Designing a nanobody against a CesT family chaperone

How does a binder grip a surface where acidic side chains lie among leucines, beside a loop bearing tryptophan and phenylalanine? Nonpolar groups favor burial, while charged groups pay for losing water unless they find new partners. That is the problem posed by this site on a CesT family type III secretion system chaperone from Spartinivicinus.

Target sequence: MVTLAALVDSLTKKLQISQWQISGDSTYQLDVDGSISLTLFTARQRVFIISAFGQLSDDLIDYPHQLARIYQLALLRASDYQDALITTDKKQMQLQRQLVLNGLTSDQFEAAISAQLNYADELLLIIQQSHSQKLTNSNVWFP

Starting nanobody: DVQLVESGGGLVQPGGSLRLSCAASESIFSIRAMAWYRQGPGEQRELVAVIFANGRTNYADSVKGRFTISRDNAKNMVYLLMSNLRPEDTAVYYCNRNGRAPWGQGTQVTVSS

The two are predicted to dock like this:
């Protein structure tokens, strides 16, 4: 029977992760380079993969525009990613995914985390444009 | 903590080419997006190009068609191939993710006739 601990150990070795914060029997947390907080735990025979990241604008004008761009990207990527996108009351973004633990391989686990982090990176880049110059017209970020 | 080291800058004539390199210290960045930024004299730092872990790229309008970002995940390297360089491309170029501190030393690119 594969365990979350075994999956995390395999990921840790492959990606040379230096330290997880561990709480309880099955909750793992990692600060990915100061930009993304990754949380992993099991419940009801599923692995939950949760990334929290980003800081949305406190400006009453910018914030609705950021939300529109974020959810427009989510719509465009609906077939590309399996993650649910949530914005929190502290104006952070979260991506959440569940995997059935039974039969889950280390490769599948890593692929899910890699996909979620790639999605988070797309979302982080989208909100960056509201605080700095545009890189392109908004249409280019939505291929 | 991740360290990003830029290299490959130099003095080049207009129309010339350079390839910049960025070395990352940790392999977890092979599954993250990587980007090049630049900062000209008296200017704010601006995003130039990004490459996502899935290979998707995006470019600032000012460099589209002239610059190519690429990555070699086996070597934890990101590259920026700059072609048809113009005086306006003169800047310190930085490799980064997310546009947040800490920043590396950067590599100077000077395009002058």
């Amino acid at each position: 029977m594969v365990t979350l601990a075994a999956l995390v150990d395999s990921l840790t070795k492959k990606l040379q992760i230096s330290q997880w914060q561990i709480s309880g029997d099955s909750t793992y947390q990692l600060d990915v380079d100061g930009s993304i907080s990754l949380t992993l735990f099991t419940a009801r025979q599923r692995v939950f993969i949760i990334s929290a990241f980003g800081q949305l604008s406190d400006d009453l004008i910018d914030y609705p525009h950021q939300l529109a761009r974020i959810y427009q990207l989510a719509l465009l990527r609906a077939s590309d990613y399996q993650d649910a996108l949530i914005t929190t009351d502290k104006k952070q973004m979260q991506l959440q995914r569940q995997l059935v633990l039974n039969g889950l391989t280390s490769d599948q686990f890593e692929a899910a985390i890699s996909a979620q982090l790639n999605y988070a990176d797309e979302l982080l880049l989208i909100i960056q444009q509201s605080h700095s110059q545009k890189l392109t017209n908004s249409n280019v970020w939505f291929p | 903590d991740v360290q990003l080291v830029e290299s490959g800058g130099g003095l080049v004539q207009p129309g010339g080419s350079l390839r910049l390199s960025c070395a990352a210290s940790e392999s977890i960045f092979s599954i993250r997006a990587m980007a090049w930024y630049r900062q000209g004299p008296g200017e704010q730092r601006e995003l130039v190009a990004v490459i996502f872990a899935n290979g998707r790229t995006n470019y600032a309008d000012s460099v589209k068609g002239r610059f190519t970002i690429s990555r070699d995940n086996a070597k934890n390297m990101v590259y920026l191939l700059m072609s048809n360089l113009r005086p306006e491309d003169t800047a310190v170029y930085y490799c980064n993710r997310n546009g947040r501190a800490p920043w590396g030393q950067g590599t100077q690119v000077t395009v002058s006739s």

Numbering runs sequentially along each chain and follows no antibody scheme. All structures and changes in binding here are computed by a model that judges predicted interfaces, and none is measured. Each step makes one or two substitutions in the template, the best design so far. Target residues are labelled as such; all others belong to the nanobody.

1. What happens with A33->Q in CDR1 and G99->R in CDR3? A33 rests against target D121 and hydrogen bonds to it through the backbone, while G99 grazes target Q128. Prediction: a large loss. Q33 still meets target D121 but without the hydrogen bond, and R99 adds no real contact. The bonds from R32 to target S35 and from N98 to target Q128 also disappear. Added bulk may disturb this polar network, though either substitution could be responsible.

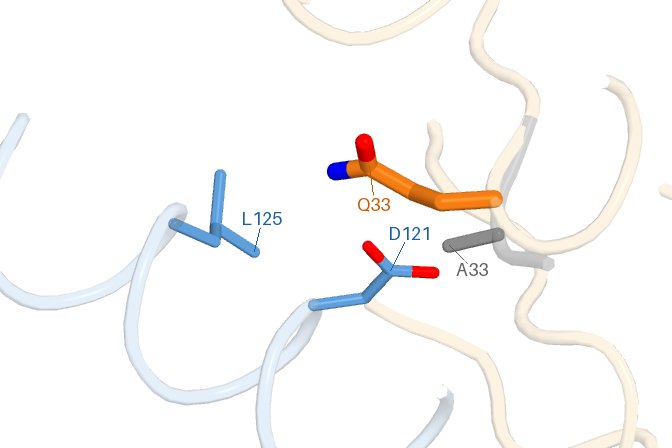
A33->Q beside target D121 and L125, with the old side chain in gray, the new one in orange and target residues in blue. Each close-up shows one of several predicted models, with close polar atoms joined by dashes; the text goes by what most predictions agree on, which may be fewer bonds.

2. In CDR2, N58 lies against target W141. What does N58->E do? Prediction: the substitution is tolerated, and the template stays as it is. E58 leaves the tryptophan and only brushes target L125, which suggests that the original contact contributes little in this design.

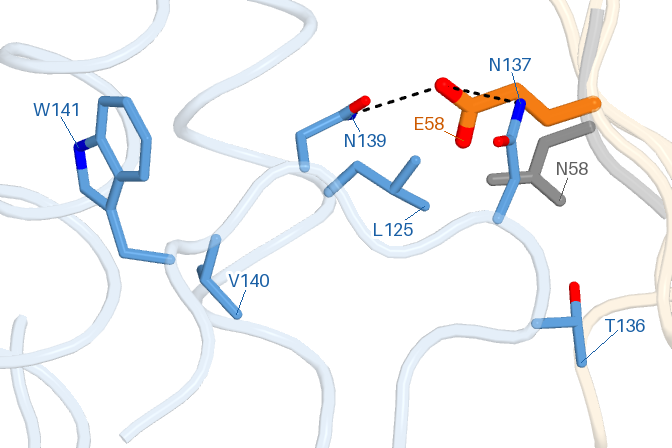
N58->E with target L125 and nearby residues including N139, V140 and W141.

3. F29 in CDR1 sits against target D33. How does F29->R fare? Prediction: computed binding goes down sharply. The model finds no reliable pose, so there are no new contacts to explain the result. An acid nearby is evidently not enough to make a positive charge useful.

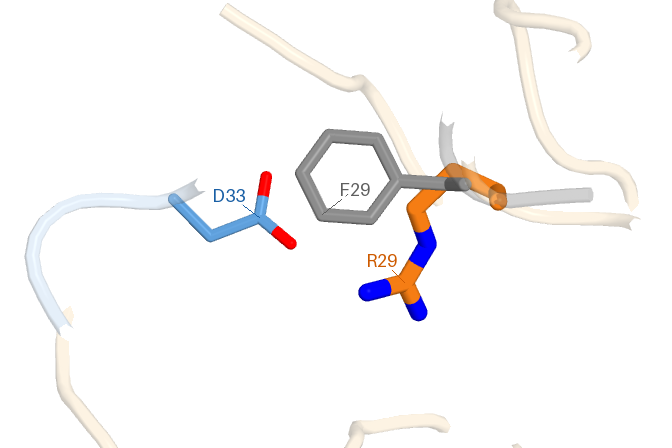
F29->R beside target D33.

4. Y59 in CDR2 has no lasting contact with the target. Does Y59->H matter? Prediction: computed binding is essentially unchanged, and the substitution is not kept. H59 skims target W141 and A60 comes to rest on that ring, while F52 loses contact with target L125. These small shifts may offset one another.

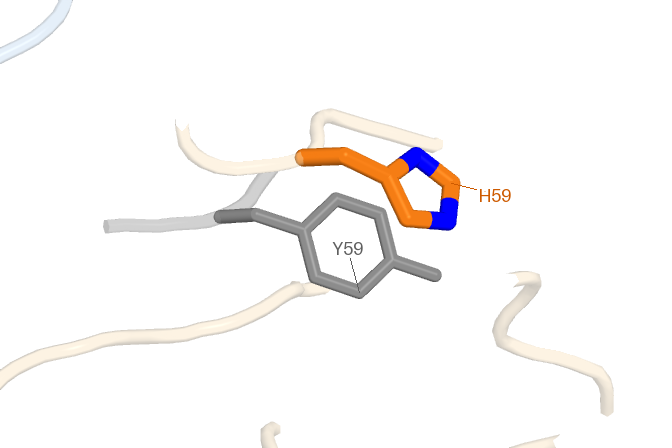
Y59->H, with no target residue close enough to be drawn.

5. What follows from F29->K together with R56->E? F29 contacts target D33, and R56 in CDR2 forms a salt bridge with target E122 while lying near the like charge of target R77. Prediction: the pair is severely damaging. No trustworthy pose emerges. Lysine may repeat the trouble with arginine at position 29, and glutamate may repel target E122, but their effects cannot be separated.

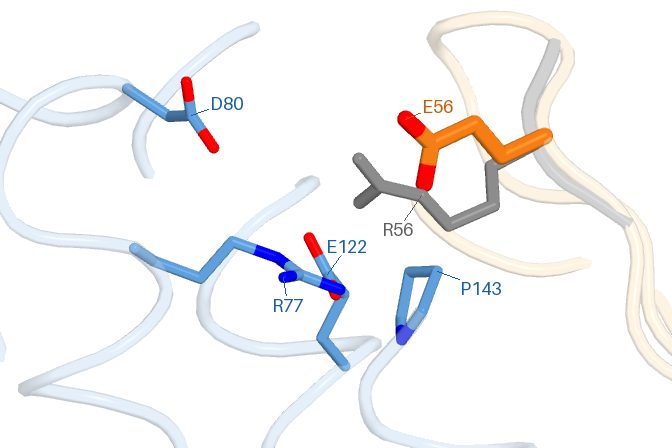
R56->E, laid onto the earlier design's pose, with target R77, D80, E122 and P143.

6. Suppose R56->Y alone removes both the salt bridge to target E122 and the positive charge near target R77. Which way does the balance tip? Prediction: the variant comes out behind the template. Y56 makes no steady contact with the target. Its rigid ring may be unable to follow the path of the flexible arginine, leaving nothing in place of the bridge.

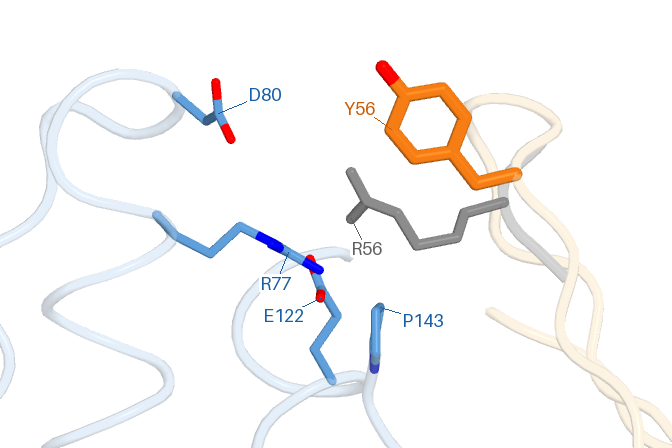
R56->Y with target R77, D80, E122 and P143.

7. N54 in CDR2 nestles against target N118 and hydrogen bonds to it through the backbone. What about N54->S? Prediction: a loss. Serine hardly reaches target N118, and the hydrogen bond is gone. A backbone bond can depend on its side chain, and here asparagine probably helps hold the loop against the helix.

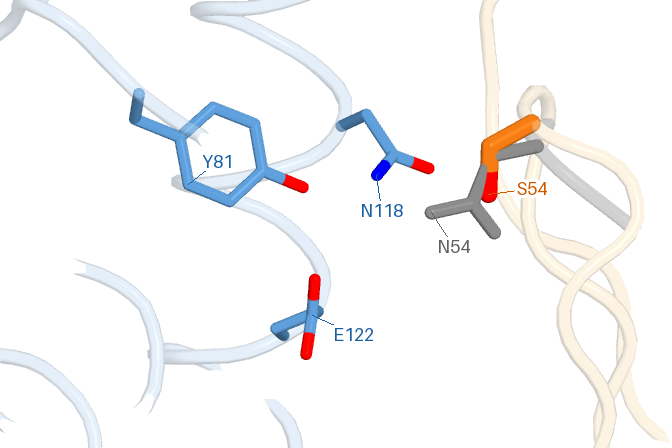
N54->S near target Y81, N118 and E122.

8. A33 touches target D121 and offers it a backbone hydrogen bond. What comes of A33->R? Prediction: computed binding goes down. R33 keeps both contacts and adds a bond to the backbone of target D121, yet R32 loses its bond to target S35 and N98 its bond to target Q128. The same two bonds vanish in step 1, suggesting that a long side chain here displaces its neighbors.

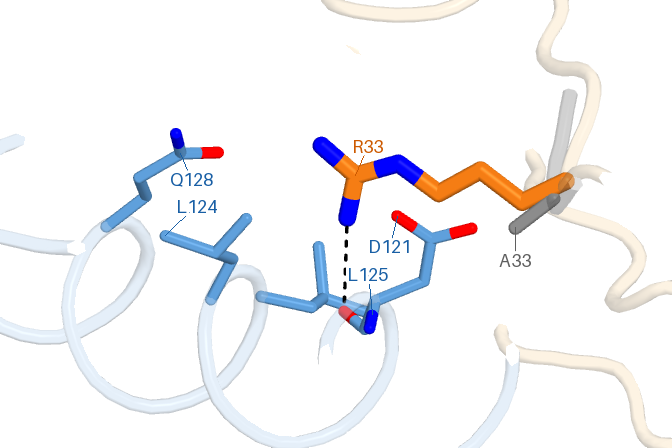
A33->R among target D121, L124, L125 and Q128.

9. How does R56->M compare with the arginine that pairs with target E122 near target R77? Prediction: it is tolerated, though the template keeps arginine. Methionine lies against target E122 without any salt bridge. Set beside tyrosine, this suggests that a flexible chain able to maintain contact matters more than charge, perhaps because arginine's attraction is partly cancelled by repulsion from target R77.

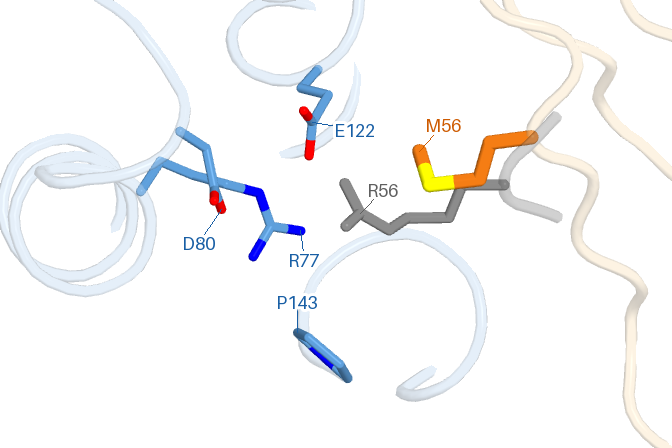
R56->M with target R77, D80, E122 and P143.

10. A33 sits on target D121, and V50 in CDR2 on target W141. What is the effect of A33->K with V50->W? Prediction: the variant falls far behind. The model cannot place it with confidence, so any explanation is tentative. Lysine fits the pattern of long side chains faring poorly at position 33, but the new tryptophan could also crowd target W141.

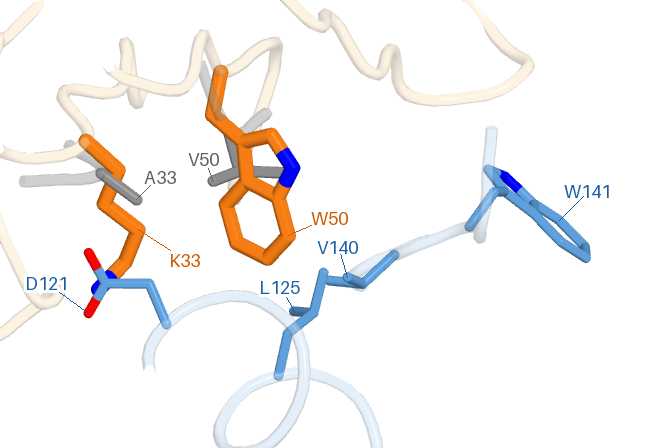
A33->K and V50->W with target D121, L125, V140 and W141.

11. What if N58->F is combined with R97->E? N58 touches target W141, and R97 in CDR3 makes a salt bridge with target D33. Prediction: no appreciable change, and neither is adopted. F58 keeps the tryptophan contact, E97 stays against target D33 despite their like charges, and V2 now reaches that aspartate too. The bridge may be worth little, or the other contacts may compensate for it.

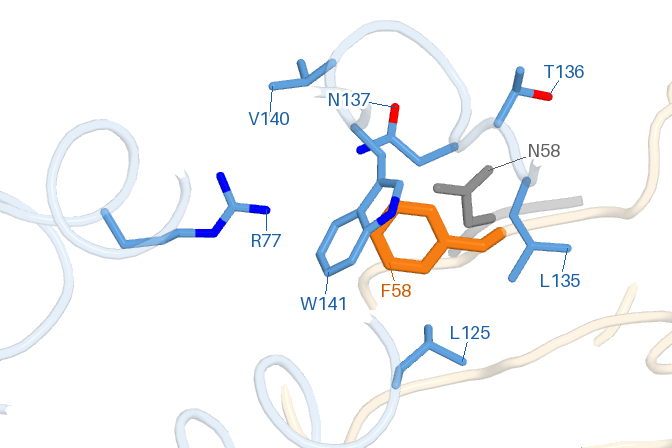
N58->F with surrounding target residues including L125, V140 and W141.

12. F29 leans on target D33, while N98 in CDR3 hydrogen bonds to target S35 and, through its backbone, to target Q128. Where do F29->I and N98->S lead? Prediction: a gain, and both enter the template. I29 scarcely touches target D33. S98 keeps the backbone bond, trades target S35 for a hydrogen bond to target D121, and fits against target L124. F52 gains target P143, while R32 loses its salt bridge to target D33 but bonds to the backbone of target V32. Serine's fit against the helix is a plausible cause, although neither substitution is tested alone.

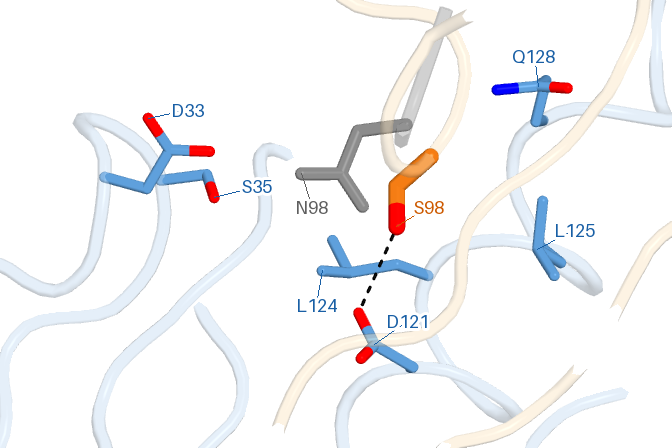
N98->S among target D33, S35, D121, L124, L125 and Q128.

13. S27 in CDR1 hydrogen bonds to the backbone of target L15. What does S27->M bring? Prediction: the variant is level with the template by the score and is not carried forward. Methionine gives up the bond and lies along target L15 and Q16, apparently exchanging a polar contact for packing of similar value.

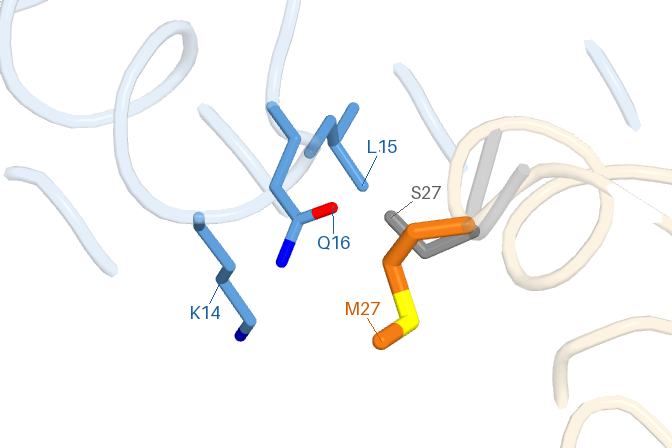
S27->M beside target K14, L15 and Q16.

14. How do R32->K and N58->K fare together? R32 in CDR1 forms a salt bridge with target D121, hydrogen bonds to target S35 and the backbone of target V32, and touches target I36. N58 contacts target W141 and bonds to the backbone of target F142. Prediction: the pair is inferior by the score. K32 bridges target D33 and D121 and still bonds to target S35, but K58 has no steady partner. The pose shifts, and V50 loses target L125 and W141. Lost nonpolar packing may outweigh the extra salt bridge, though which lysine causes the shift is unclear.

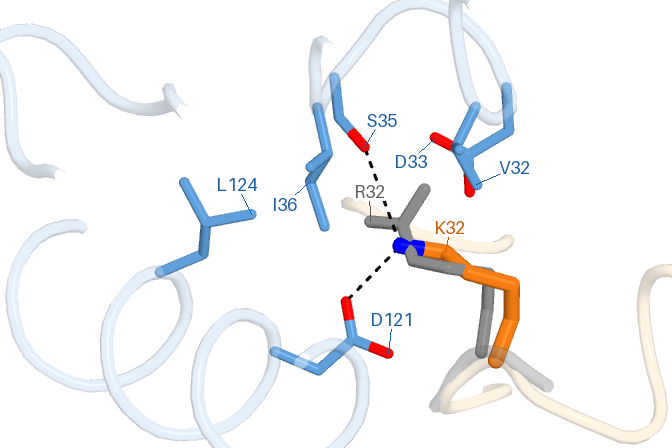
R32->K among target V32, D33, S35, I36, D121 and L124.

15. G99 makes only glancing contact with target Q128. Does G99->S alter anything? Prediction: computed binding holds steady, and glycine stays. Serine touches target Q128 just as lightly, while A60 loses contact with target W141. There seems to be room for a small side chain, but no partner for its hydroxyl.

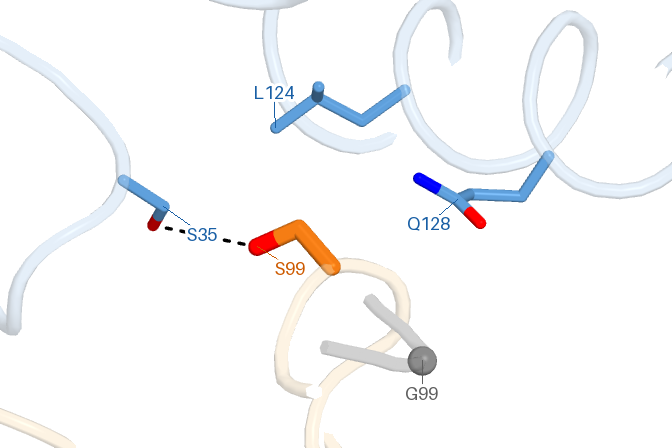
G99->S near target S35, L124 and Q128.

16. I28 in CDR1 rests on target L15 and I17, and R100 in CDR3 on target S35. What results from I28->V with R100->T? Prediction: the pair is advantageous, and this variant becomes the template. V28 lies against target V32 instead, and T100 only grazes target S35. R32 regains its salt bridge with target D33 while giving up the backbone bond to target V32. The smaller side chains may let the loops settle differently, but neither can be credited alone.

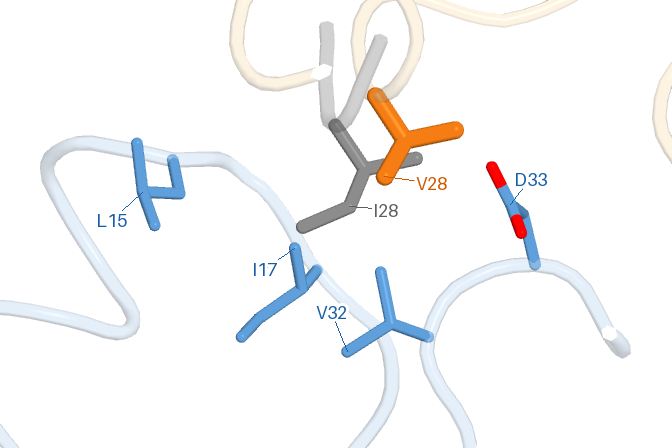
I28->V with target L15, I17, V32 and D33.

17. N58 now contacts target W141 and P143 and bonds to the backbones of target F142 and P143, whereas A101 in CDR3 has no steady partner. What do N58->D and A101->G do? Prediction: they are tolerated, without replacing the template. D58 touches target F142 but loses the hydrogen bonds, perhaps because aspartate lacks the amide donor, and G101 stays out of contact. New contacts elsewhere, including a backbone bond from S98 to target Q128, may make up the difference.

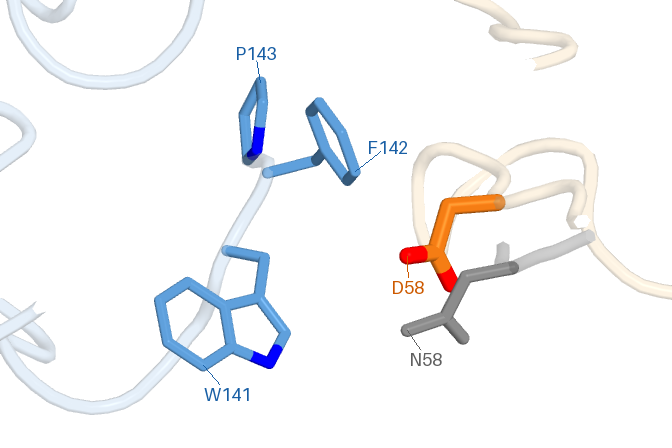
N58->D beside target W141, F142 and P143.

18. R97 presses against target D33, forms a salt bridge with it and hydrogen bonds to its backbone. What is the outcome of R97->V? Prediction: computed binding goes up, and valine joins the template. V97 hardly touches target D33, and T100 takes over from S98 against target L124. The contacts do not readily explain the gain. Valine's preference for extended backbones may steady the base of CDR3, and a dispensable salt bridge would agree with step 11.

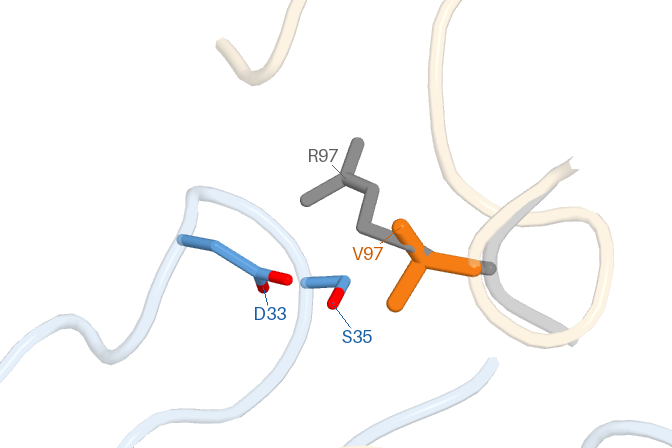
R97->V near target D33 and S35.

The best design overall carries I28->V, F29->I, R97->V, N98->S and R100->T. It comes out far ahead of the starting nanobody in the prediction, and its interface is modelled with confidence.

Final nanobody: DVQLVESGGGLVQPGGSLRLSCAASESVISIRAMAWYRQGPGEQRELVAVIFANGRTNYADSVKGRFTISRDNAKNMVYLLMSNLRPEDTAVYYCNVSGTAPWGQGTQVTVSS

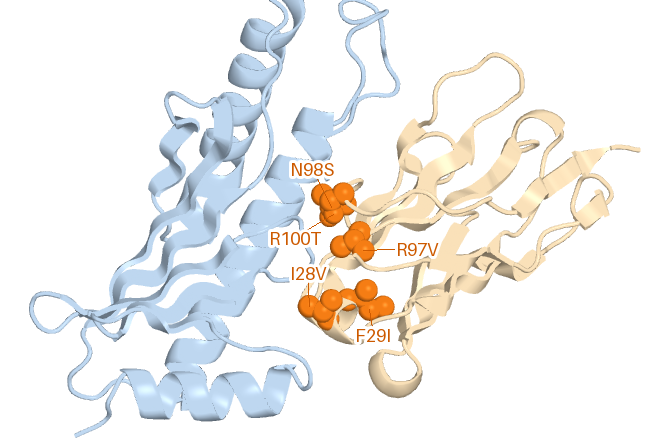
The whole final complex, with the target in pale blue, the nanobody in pale orange and side chains that differ from the start as orange spheres.

What, then, does this target want from a binder? The predictions favor a polar center built around target D121, which receives a salt bridge from R32, a backbone hydrogen bond from the small A33 and a hydrogen bond from S98. R32 also reaches target D33 and S35, and framework Y37 bonds to target Q128.

Around that center, the favored design supplies nonpolar cover. V28 meets target V32, I31 meets target L15 and L117, and L47 and V50 cover target L125 and W141, while the ring of F52 spans the helix from target N118 to L125. Position 56 appears to suit a long, flexible chain, arginine or methionine, that reaches target E122. Asparagine is preferred to serine at 54, although its contact with target N118 does not persist in the final model. N58 bonds to the target's terminal backbone, but several replacements are tolerated. Valine is preferred to arginine at 97, whereas V28, I29, S98 and T100 are supported only as members of pairs.

The predictions argue against long side chains at 33, positive charge at 29 and tyrosine at 56, and against lysines placed together at 32 and 58. Although the site is acidic, every variant that introduces a new arginine or lysine comes out behind, so fit appears to count for more here than added opposite charge.